# Substitutions in a nanobody against a plant histidine-containing phosphotransfer protein

The nanobody covered a helical surface of a histidine-containing phosphotransfer protein from flowering plants (Mesangiospermae). Leucine, valine, isoleucine and phenylalanine side chains formed a hydrophobic patch there, accompanied by serines, glutamines and residues of both charges. All structures and outcomes came from computation, and none was measured experimentally.

Target sequence: MEYSNLRHRAADMRKSLFDQGYLDEQFYQLEELQDEVSPNFVEEVVTLFFRDSARLISNIEQTLDKCPQDFVKLDAYVHQLKDSSSSIGASRVKNACTLCREYCDEKNLEGCLKLFHKLKREHAVLRQKLGSYFQLLRQVGPMEIATRPSM

Starting nanobody sequence: QVQLVESGGGLVQAGDSLRLSCAASGRGFRYYSIGWFRQALGKEREFVAVILALGGRTYYTDSVKGRFTISRDNAKNTVYLQMNSLKPEDTAVYYCARLFFHDGLEHPEPSDFDYWGQGTQVTVSS

Computed backbone of the complex, before any changes:
Amino acid sequence: MEYSNLRHRAADMRKSLFDQGYLDEQFYQLEELQDEVSPNFVEEVVTLFFRDSARLISNIEQTLDKCPQDFVKLDAYVHQLKDSSSSIGASRVKNACTLCREYCDEKNLEGCLKLFHKLKREHAVLRQKLGSYFQLLRQVGPMEIATRPSM
Amino acid sequence: QVQLVESGGGLVQAGDSLRLSCAASGRGFRYYSIGWFRQALGKEREFVAVILALGGRTYYTDSVKGRFTISRDNAKNTVYLQMNSLKPEDTAVYYCARLFFHDGLEHPEPSDFDYWGQGTQVTVSS
């Protein structure tokens, strides 16, 4: 078993997520809550995020399909997604939400659709990358594995 | 570790409004769902409203829909229950409670919650 190699790979993957802007500083705040009592806290919160954000994305799709001119309803769902993305430090998803909300304020349906498609892409990529990251972390061990960058 | 403290209860007349607060101590407030329950004298504790973590979805028991609004302020670690158009049947001790790992739960049970406040009395007279 090559635990030191797995630890380096996990640290490299985490650093890449920050360097590429998939995660921001709020993710560090989330990690600080993980301890011996809650040894899987970060993965559990991220899992909740993806379940809730998938529902929000489905609601946005439904609104665009059935009531595309209801910008108040669109903005409300995108706002919820922005807030939950911010809470886990999902900066690419959060930024796409911000831009989408600007188009909702302008009542620009074409802009909303464009940014919603970008939002879905960023969300899907993040889900895949964090899924891979947590799979690697499980191989190393829950409390001993992350080498956090300096804040 | 975690403490939940309700406030804002009191004696009011039917038709009045009250705003309850649930102040939470401890870290990570934004990652927990917070619910309100109530218990009238001689009855079991019943669900009133919940606001979910992260996305802020809300669910209400049928008897309070349209009259009560749950909201949260993560910067102040506080959940609010705005109670409008109060009726005598709303008379109860109101408890806030914390829930961690439930998504989409529309009808939470008291057993789903791990920490409870001590309650605040709301009395609505005719």
């Amino acid at each position: 078993m090559e635990y030191s190699n797995l630890r380096h790979r996990a640290a490299d993957m985490r650093k890449s997520l920050f360097d590429q802007g998939y995660l921001d500083e709020q993710f560090y705040q989330l990690e600080e809550l993980q301890d011996e009592v809650s040894p899987n806290f970060v993965e559990e919160v991220v899992t909740l995020f993806f379940r809730d954000s998938a529902r929000l994305i489905s609601n946005i799709e439904q609104t665009l399909d059935k009531c595309p001119q209801d910008f108040v309803k669109l903005d409300a769902y995108v706002h919820q997604l922005k807030d939950s993305s911010s809470s886990i430090g999902a900066s690419r998803v959060k930024n796409a939400c911000t831009l989408c909300r600007e188009y909702c304020d302008e009542k620009n349906l074409e802009g909303c659709l464009k940014l919603f498609h970008k939002l879905k892409r960023e969300h899907a990529v993040l889900r895949q990358k964090l899924g891979s990251y947590f799979q690697l972390l499980r191989q190393v061990g829950p409390m001993e594995i992350a080498t956090r960058p300096s804040m | 570790q975690v403490q939940l403290v309700e406030s804002g209860g009191g004696l009011v007349q039917a038709g009045d409004s009250l705003r309850l607060s649930c102040a939470a101590s401890g870290r990570g407030f934004r990652y927990y769902s917070i619910g309100w329950f109530r218990q009238a004298l001689g009855k079991e504790r019943e669900f009133v409203a919940v606001i979910l973590a992260l996305g802020g979805r809300t669910y209400y028991t049928d008897s309070v829909k349209g009259r009560f609004t749950i909201s949260r302020d993560n910067a102040k670690n506080t959940v609010y229950l705005q109670m409008n158009s109060l009726k005598p049947e709303d008379t109860a001790v109101y408890y806030c409670a914390r829930l961690f790992f439930h998504d989409g739960l529309e009808h939470p049970e008291p057993s789903d919650f791990d920490y409870w406040g001590q309650g605040t009395q709301v009395t609505v007279s005719s």

Residues were numbered sequentially along each chain, not by an antibody scheme. Each trial was built on and compared with the baseline, the best design so far, initially the starting nanobody.

## Trial 1: L54F/G55S

In the binder's CDR2, Leu54 lay against target Val45, Leu48, Phe49 and Ser84, while Gly55 grazed target Asp52, Gln80 and Ser84. The double substitution scored below the baseline. Phe54 gained target Ser87 and Ile88 but lost Phe49, and Ser55 made only marginal contacts. Neither substitution could be blamed individually.

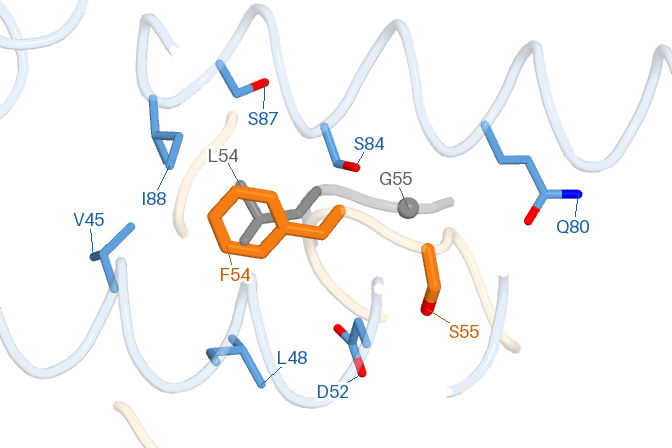
L54F/G55S near target Val45, Leu48 and Ser84, with old side chains gray, new ones orange and target residues blue. These views use one predicted model apiece and draw its polar contacts as dashes; the text goes by what most predictions agree on, which may be fewer bonds.

## Trial 2: L54F/H102D

The same replacement of Leu54 was paired with a change at CDR3 His102, which lightly touched target Leu48. Predicted affinity decreased. Phe54 added target Asp52 and Ile88, Asp102 formed a salt bridge with target Arg51, and binder Tyr32 met target Phe41. These gains did not explain the decline.

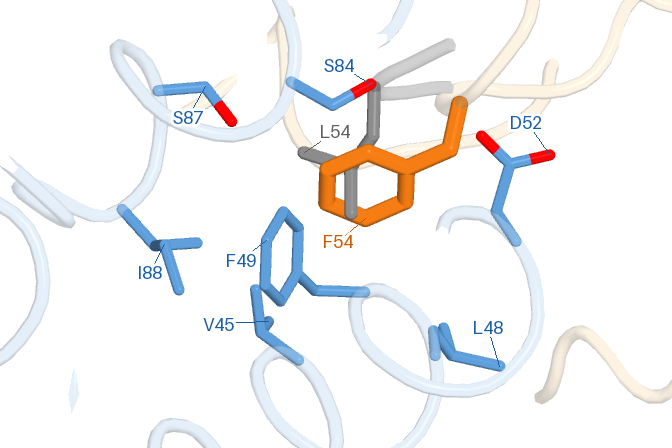
L54F among target Val45, Leu48, Phe49, Asp52 and Ile88.

## Trial 3: Y31H

Tyr31 of CDR1 nestled among target Leu30, Leu33, Phe41, Val45 and Ser87, hydrogen bonding to Gln26 and the Ser87 backbone. Histidine was predicted to be very harmful. The variant could not be placed reliably, perhaps because the smaller, more polar ring could not fill this largely hydrophobic site.

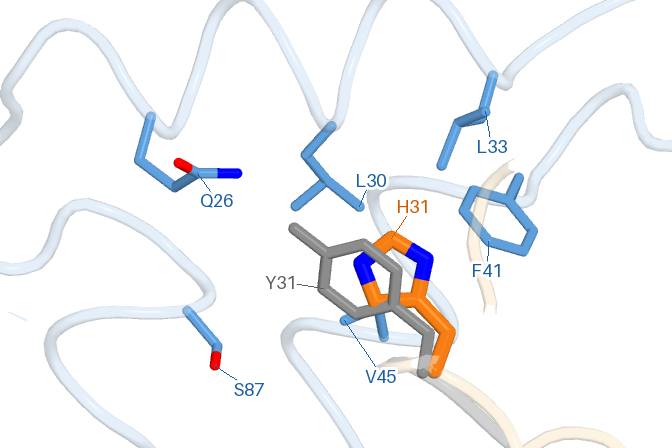
Y31H laid onto the earlier design's pose, with target Gln26, Leu30, Phe41 and Ser87.

## Trial 4: G55S

Binder Gly55, in marginal contact with target Asp52, Gln80 and Ser84, was replaced alone. Serine was predicted to be harmless but offered no gain, so the baseline stood. It brushed the same residues and target Leu56. This neutrality suggested that the loss in trial 1 involved Phe54.

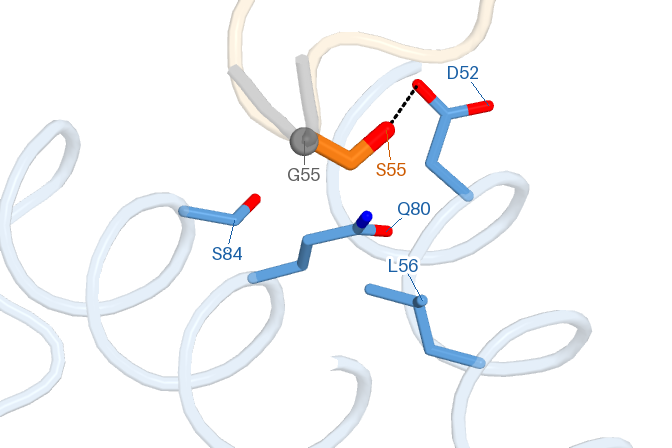
G55S beside target Asp52, Leu56, Gln80 and Ser84.

## Trial 5: L54F/F101G

Binder Leu54, on the hydrophobic patch, was changed together with CDR3 Phe101, which rested on target Glu44. Predicted affinity increased, and both substitutions entered the baseline. Phe54 contacted target Val45, Leu48, Asp52, Ser84 and Ile88, while Gly101 only skimmed Leu48. Since L54F had fared poorly in other pairings, removing the CDR3 ring may have helped, possibly by letting the loops settle differently, although F101G was not tested alone.

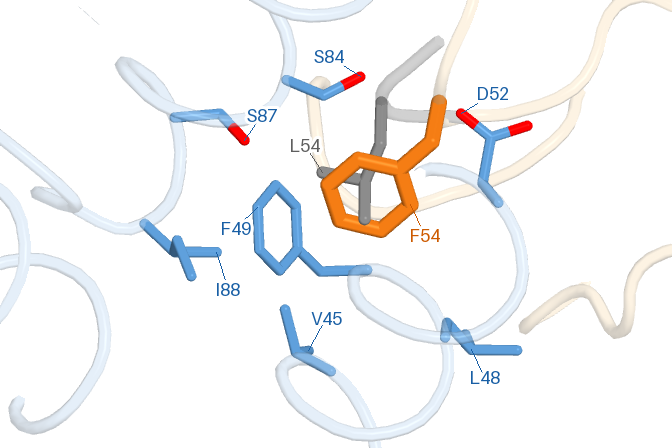
L54F with target Val45, Leu48, Asp52, Ser84 and Ile88.

## Trial 6: G55A/G101L

Two binder glycines received side chains: Gly55, whose backbone now hydrogen bonded to target Ser84, and Gly101, near target Leu48. The variant was expected to be a weaker binder. Ala55 met target Asp52 and Leu56 without the Ser84 bond, Leu101 made little contact, and binder Arg27 lost its hydrogen bond to the target Glu32 backbone. The added packing apparently did not repay these losses.

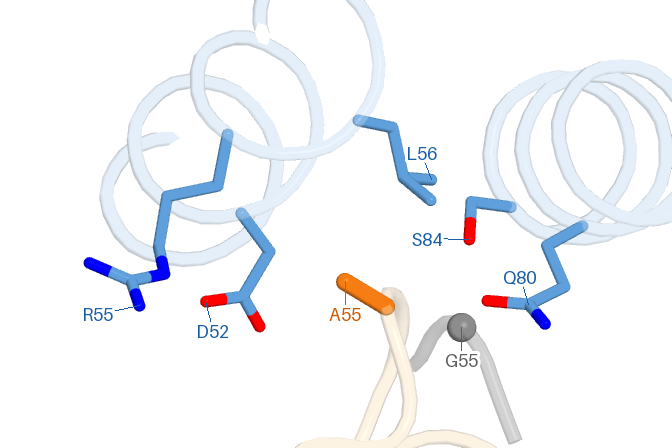
G55A near target Asp52, Leu56 and Ser84.

## Trial 7: G55D/H102Y

This trial replaced binder Gly55, bonded to target Ser84, and binder His102, at the edge of target Leu48. It scored far below the baseline and gave no trustworthy model of the complex. Repulsion between Asp55 and target Asp52 was a plausible cause, though the bulky tyrosine may also have contributed.

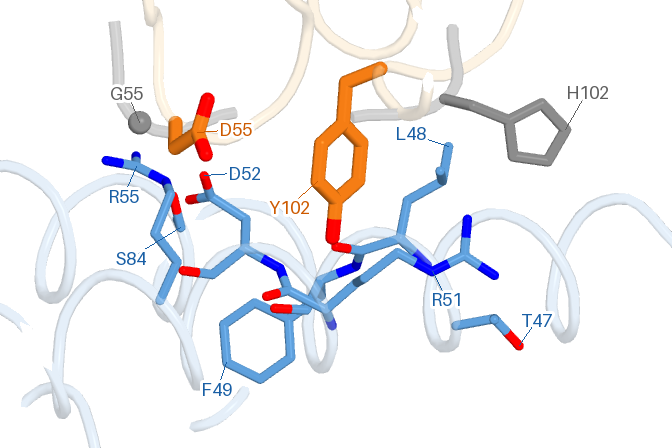
G55D/H102Y laid onto the earlier design's pose, with target Leu48, Arg51, Asp52 and Ser84.

## Trial 8: F100L

Phe100 of CDR3 spanned target Phe41, Glu44, Val45 and Leu48. With leucine, predicted affinity was essentially unchanged, and the baseline was kept. Leu100 retained only Phe41 and Glu44, and binder Arg27 lost its bond to target Glu32. A smaller hydrophobic side chain thus seemed sufficient.

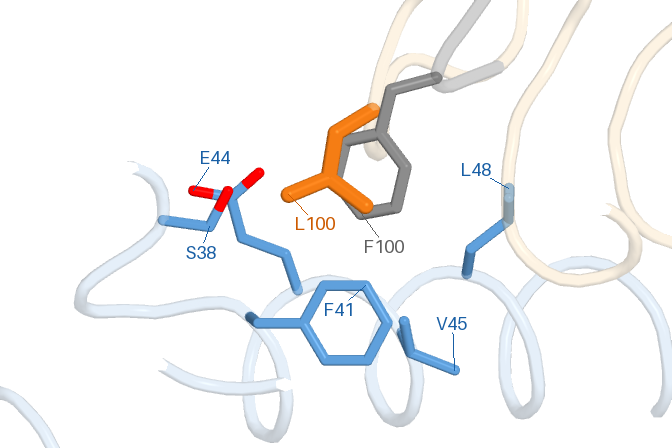
F100L against target Phe41, Glu44, Val45 and Leu48.

## Trial 9: Y31F/F100M

Binder Tyr31, hydrogen bonded to target Gln26 and Ser87, lost its hydroxyl, while Phe100, lying across target Phe41 and its neighbours, became methionine. The pair was predicted to be harmful. Phe31 kept the packing and added target Ile88 but made neither hydrogen bond, and Met100 had no lasting contact. Binder Arg30 gained bonds to target Gln26, Gln29 and Ser87, whereas binder Arg27 released target Glu32 and Leu33. Either the missing hydroxyl or the lost CDR3 packing could have been responsible.

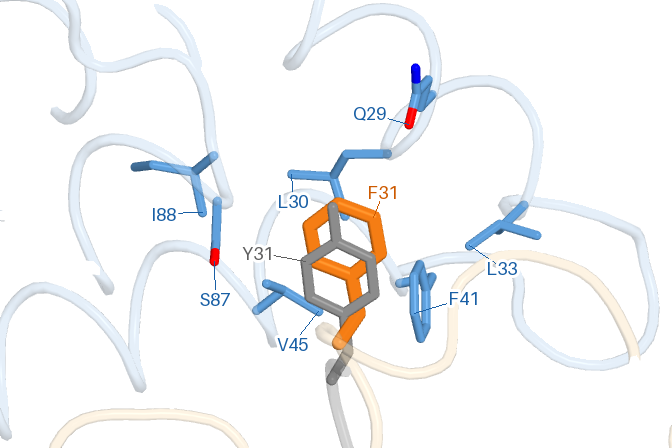
Y31F among target Leu30, Leu33, Phe41, Ser87 and Ile88.

## Trial 10: Y31K/F100V

The same two binder aromatics, which both touched target Phe41 and Val45, became lysine and valine. Predicted affinity decreased sharply, and no dependable binding orientation emerged. Burying a charge in the hydrophobic site of Tyr31 was probably costly, although the effect of valine could not be separated.

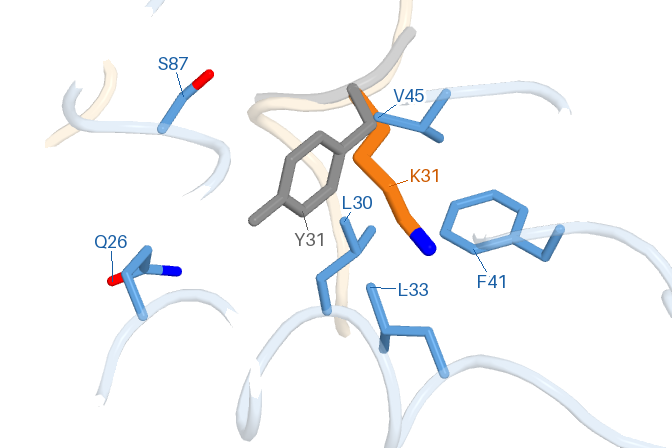
Y31K laid onto the earlier design's pose, with target Leu30, Leu33, Phe41 and Val45.

## Trial 11: F54H/F100I

Binder Phe54 and Phe100 shared target Val45 and Leu48, with Phe54 also reaching Asp52, Ser84 and Ile88. Replacing both was expected to give a much weaker binder. The modelled complex was too uncertain to assign contacts. Because position 100 had tolerated leucine, the polar histidine on the hydrophobic patch was the likelier cause.

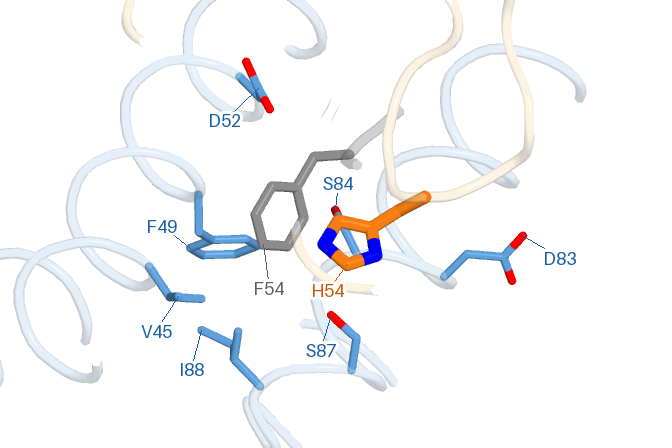
F54H near target Val45, Phe49, Ser84 and Ile88.

## Trial 12: H102D

Binder His102 still made only glancing contact with target Leu48. Aspartate was predicted to be helpful and was carried forward. It formed a salt bridge with target Arg51, so charge complementarity probably accounted for the gain. The same bridge had appeared in trial 2, where Phe101 was still present, showing that an unfavorable pair can contain a substitution useful in another setting.

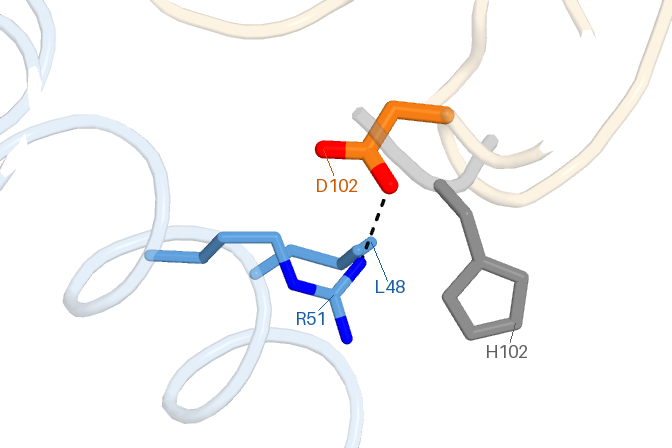
H102D beside target Leu48 and Arg51.

## Trial 13: A53P/G55S

In CDR2, Ala53 had no persistent target contact, and the Gly55 backbone now hydrogen bonded to target Asp52. The variant scored above the baseline and replaced it. Ser55 kept that bond, added a second to Asp52 and packed against target Leu56 and Gln80, while Pro53 scarcely reached Asp52. Binder Asp102 gained target Leu48, although Phe54 lost target Val45 and binder Asp103 lost its salt bridge to target Arg51. As G55S alone had been neutral earlier, proline may have shaped the loop to position the serine, but the intervening substitutions could also have mattered.

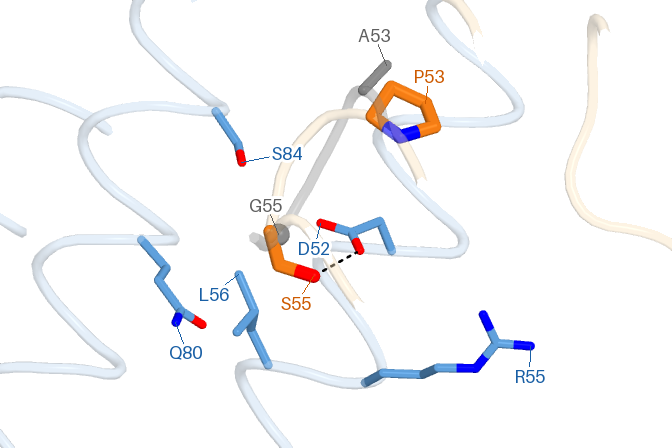
A53P/G55S with target Asp52, Leu56 and Gln80.

## Trial 14: R27N/F100I

Arg27 of CDR1 leaned on target Leu33, and binder Phe100 still covered target Phe41, Glu44, Val45 and Leu48. The variant scored level with the baseline and was not adopted. Asn27 hardly touched Leu33, and Ile100 kept only Phe41 and Glu44. New packing of binder Pro53 on target Leu48 and Phe54 on target Val45 may have compensated.

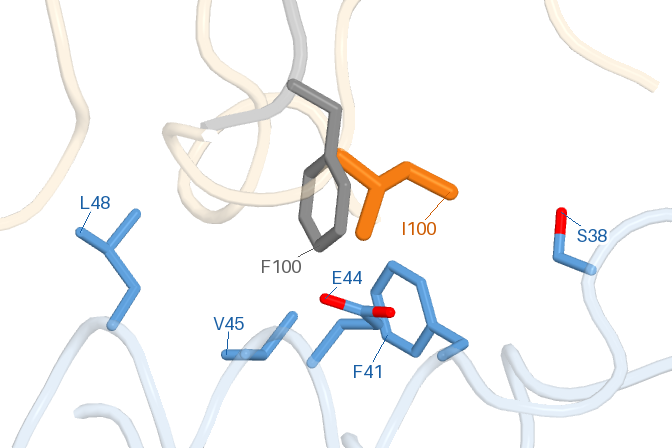
F100I against target Phe41, Glu44, Val45 and Leu48.

## Trial 15: S55E

Binder Ser55 made two hydrogen bonds to target Asp52 and touched Leu56 and Gln80. Glutamate caused a large decrease in predicted affinity. Glu55 kept the backbone bond and formed a salt bridge with target Arg55, but it lost the side-chain bond and brought negative charge close to Asp52. These costs probably outweighed the bridge.

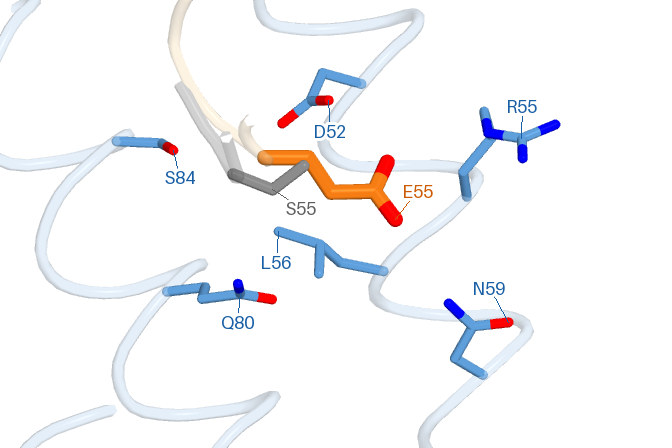
S55E near target Asp52, Arg55 and Leu56.

## Trial 16: S55T/R57Q

Binder Ser55, bonded to target Asp52, was changed along with CDR2 Arg57, which lay against the like-charged target Arg55. The combination was predicted to be strongly harmful. Gln57 hydrogen bonded to target Arg55, but Thr55 touched target Asp52 and Leu56 without either of serine's bonds. Binder Phe100 and Asp102 lost packing on target Leu48 and Arg51, respectively, while binder Arg27 gained a salt bridge to target Glu32. Threonine's extra methyl group may have disturbed a close fit, though neither substitution was isolated.

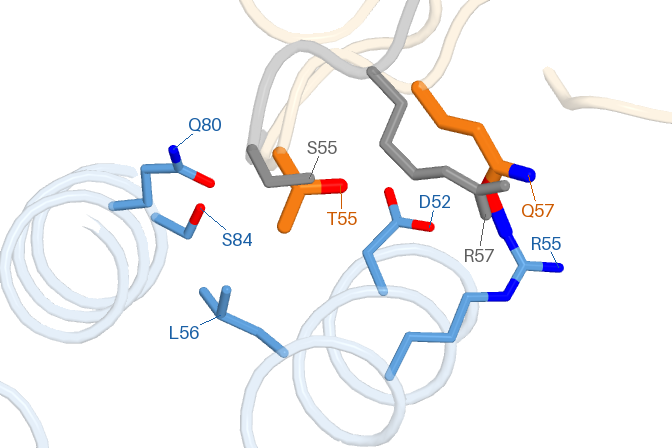
S55T/R57Q with target Asp52, Arg55, Leu56 and Gln80.

## The design carrying A53P/L54F/G55S/F101G/H102D

The best design was that of trial 13, which also carried the substitutions from trials 5 and 12. It scored far above the starting nanobody, and its interface was predicted with confidence.

Final nanobody sequence: QVQLVESGGGLVQAGDSLRLSCAASGRGFRYYSIGWFRQALGKEREFVAVILPFSGRTYYTDSVKGRFTISRDNAKNTVYLQMNSLKPEDTAVYYCARLFGDDGLEHPEPSDFDYWGQGTQVTVSS

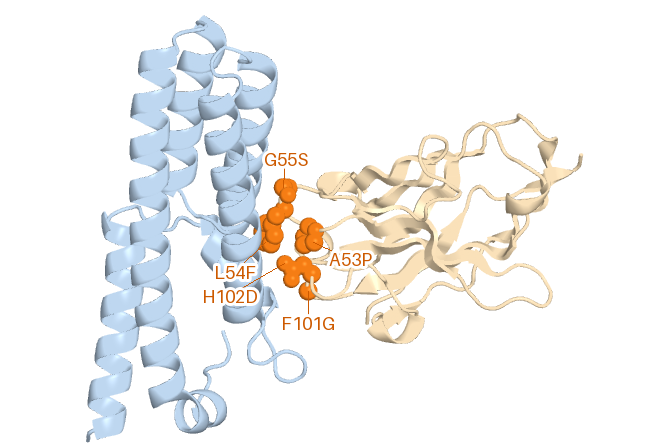
The whole final complex, with the target pale blue, the binder pale orange and side chains that differ from the start as orange spheres.

The predictions favored hydrophobic side chains from all three binder loops. Tyrosine was preferred at position 31, where it packed among target Leu30, Leu33, Phe41 and Val45 and bonded to the Ser87 backbone. Phenylalanine at 54 covered target Leu48, Phe49 and Ile88, but was favored only alongside glycine at 101. Position 100, over target Phe41 and Glu44, accepted phenylalanine, leucine or isoleucine.

Around this core, the predictions favored serine at binder position 55, hydrogen bonded to target Asp52 and accompanied by proline at 53, and aspartate at 102 opposite target Arg51. They disfavored histidine at 31 and glutamate at 55. On the less direct evidence of paired substitutions, they also argued against lysine at 31, histidine at 54, and aspartate or threonine at 55.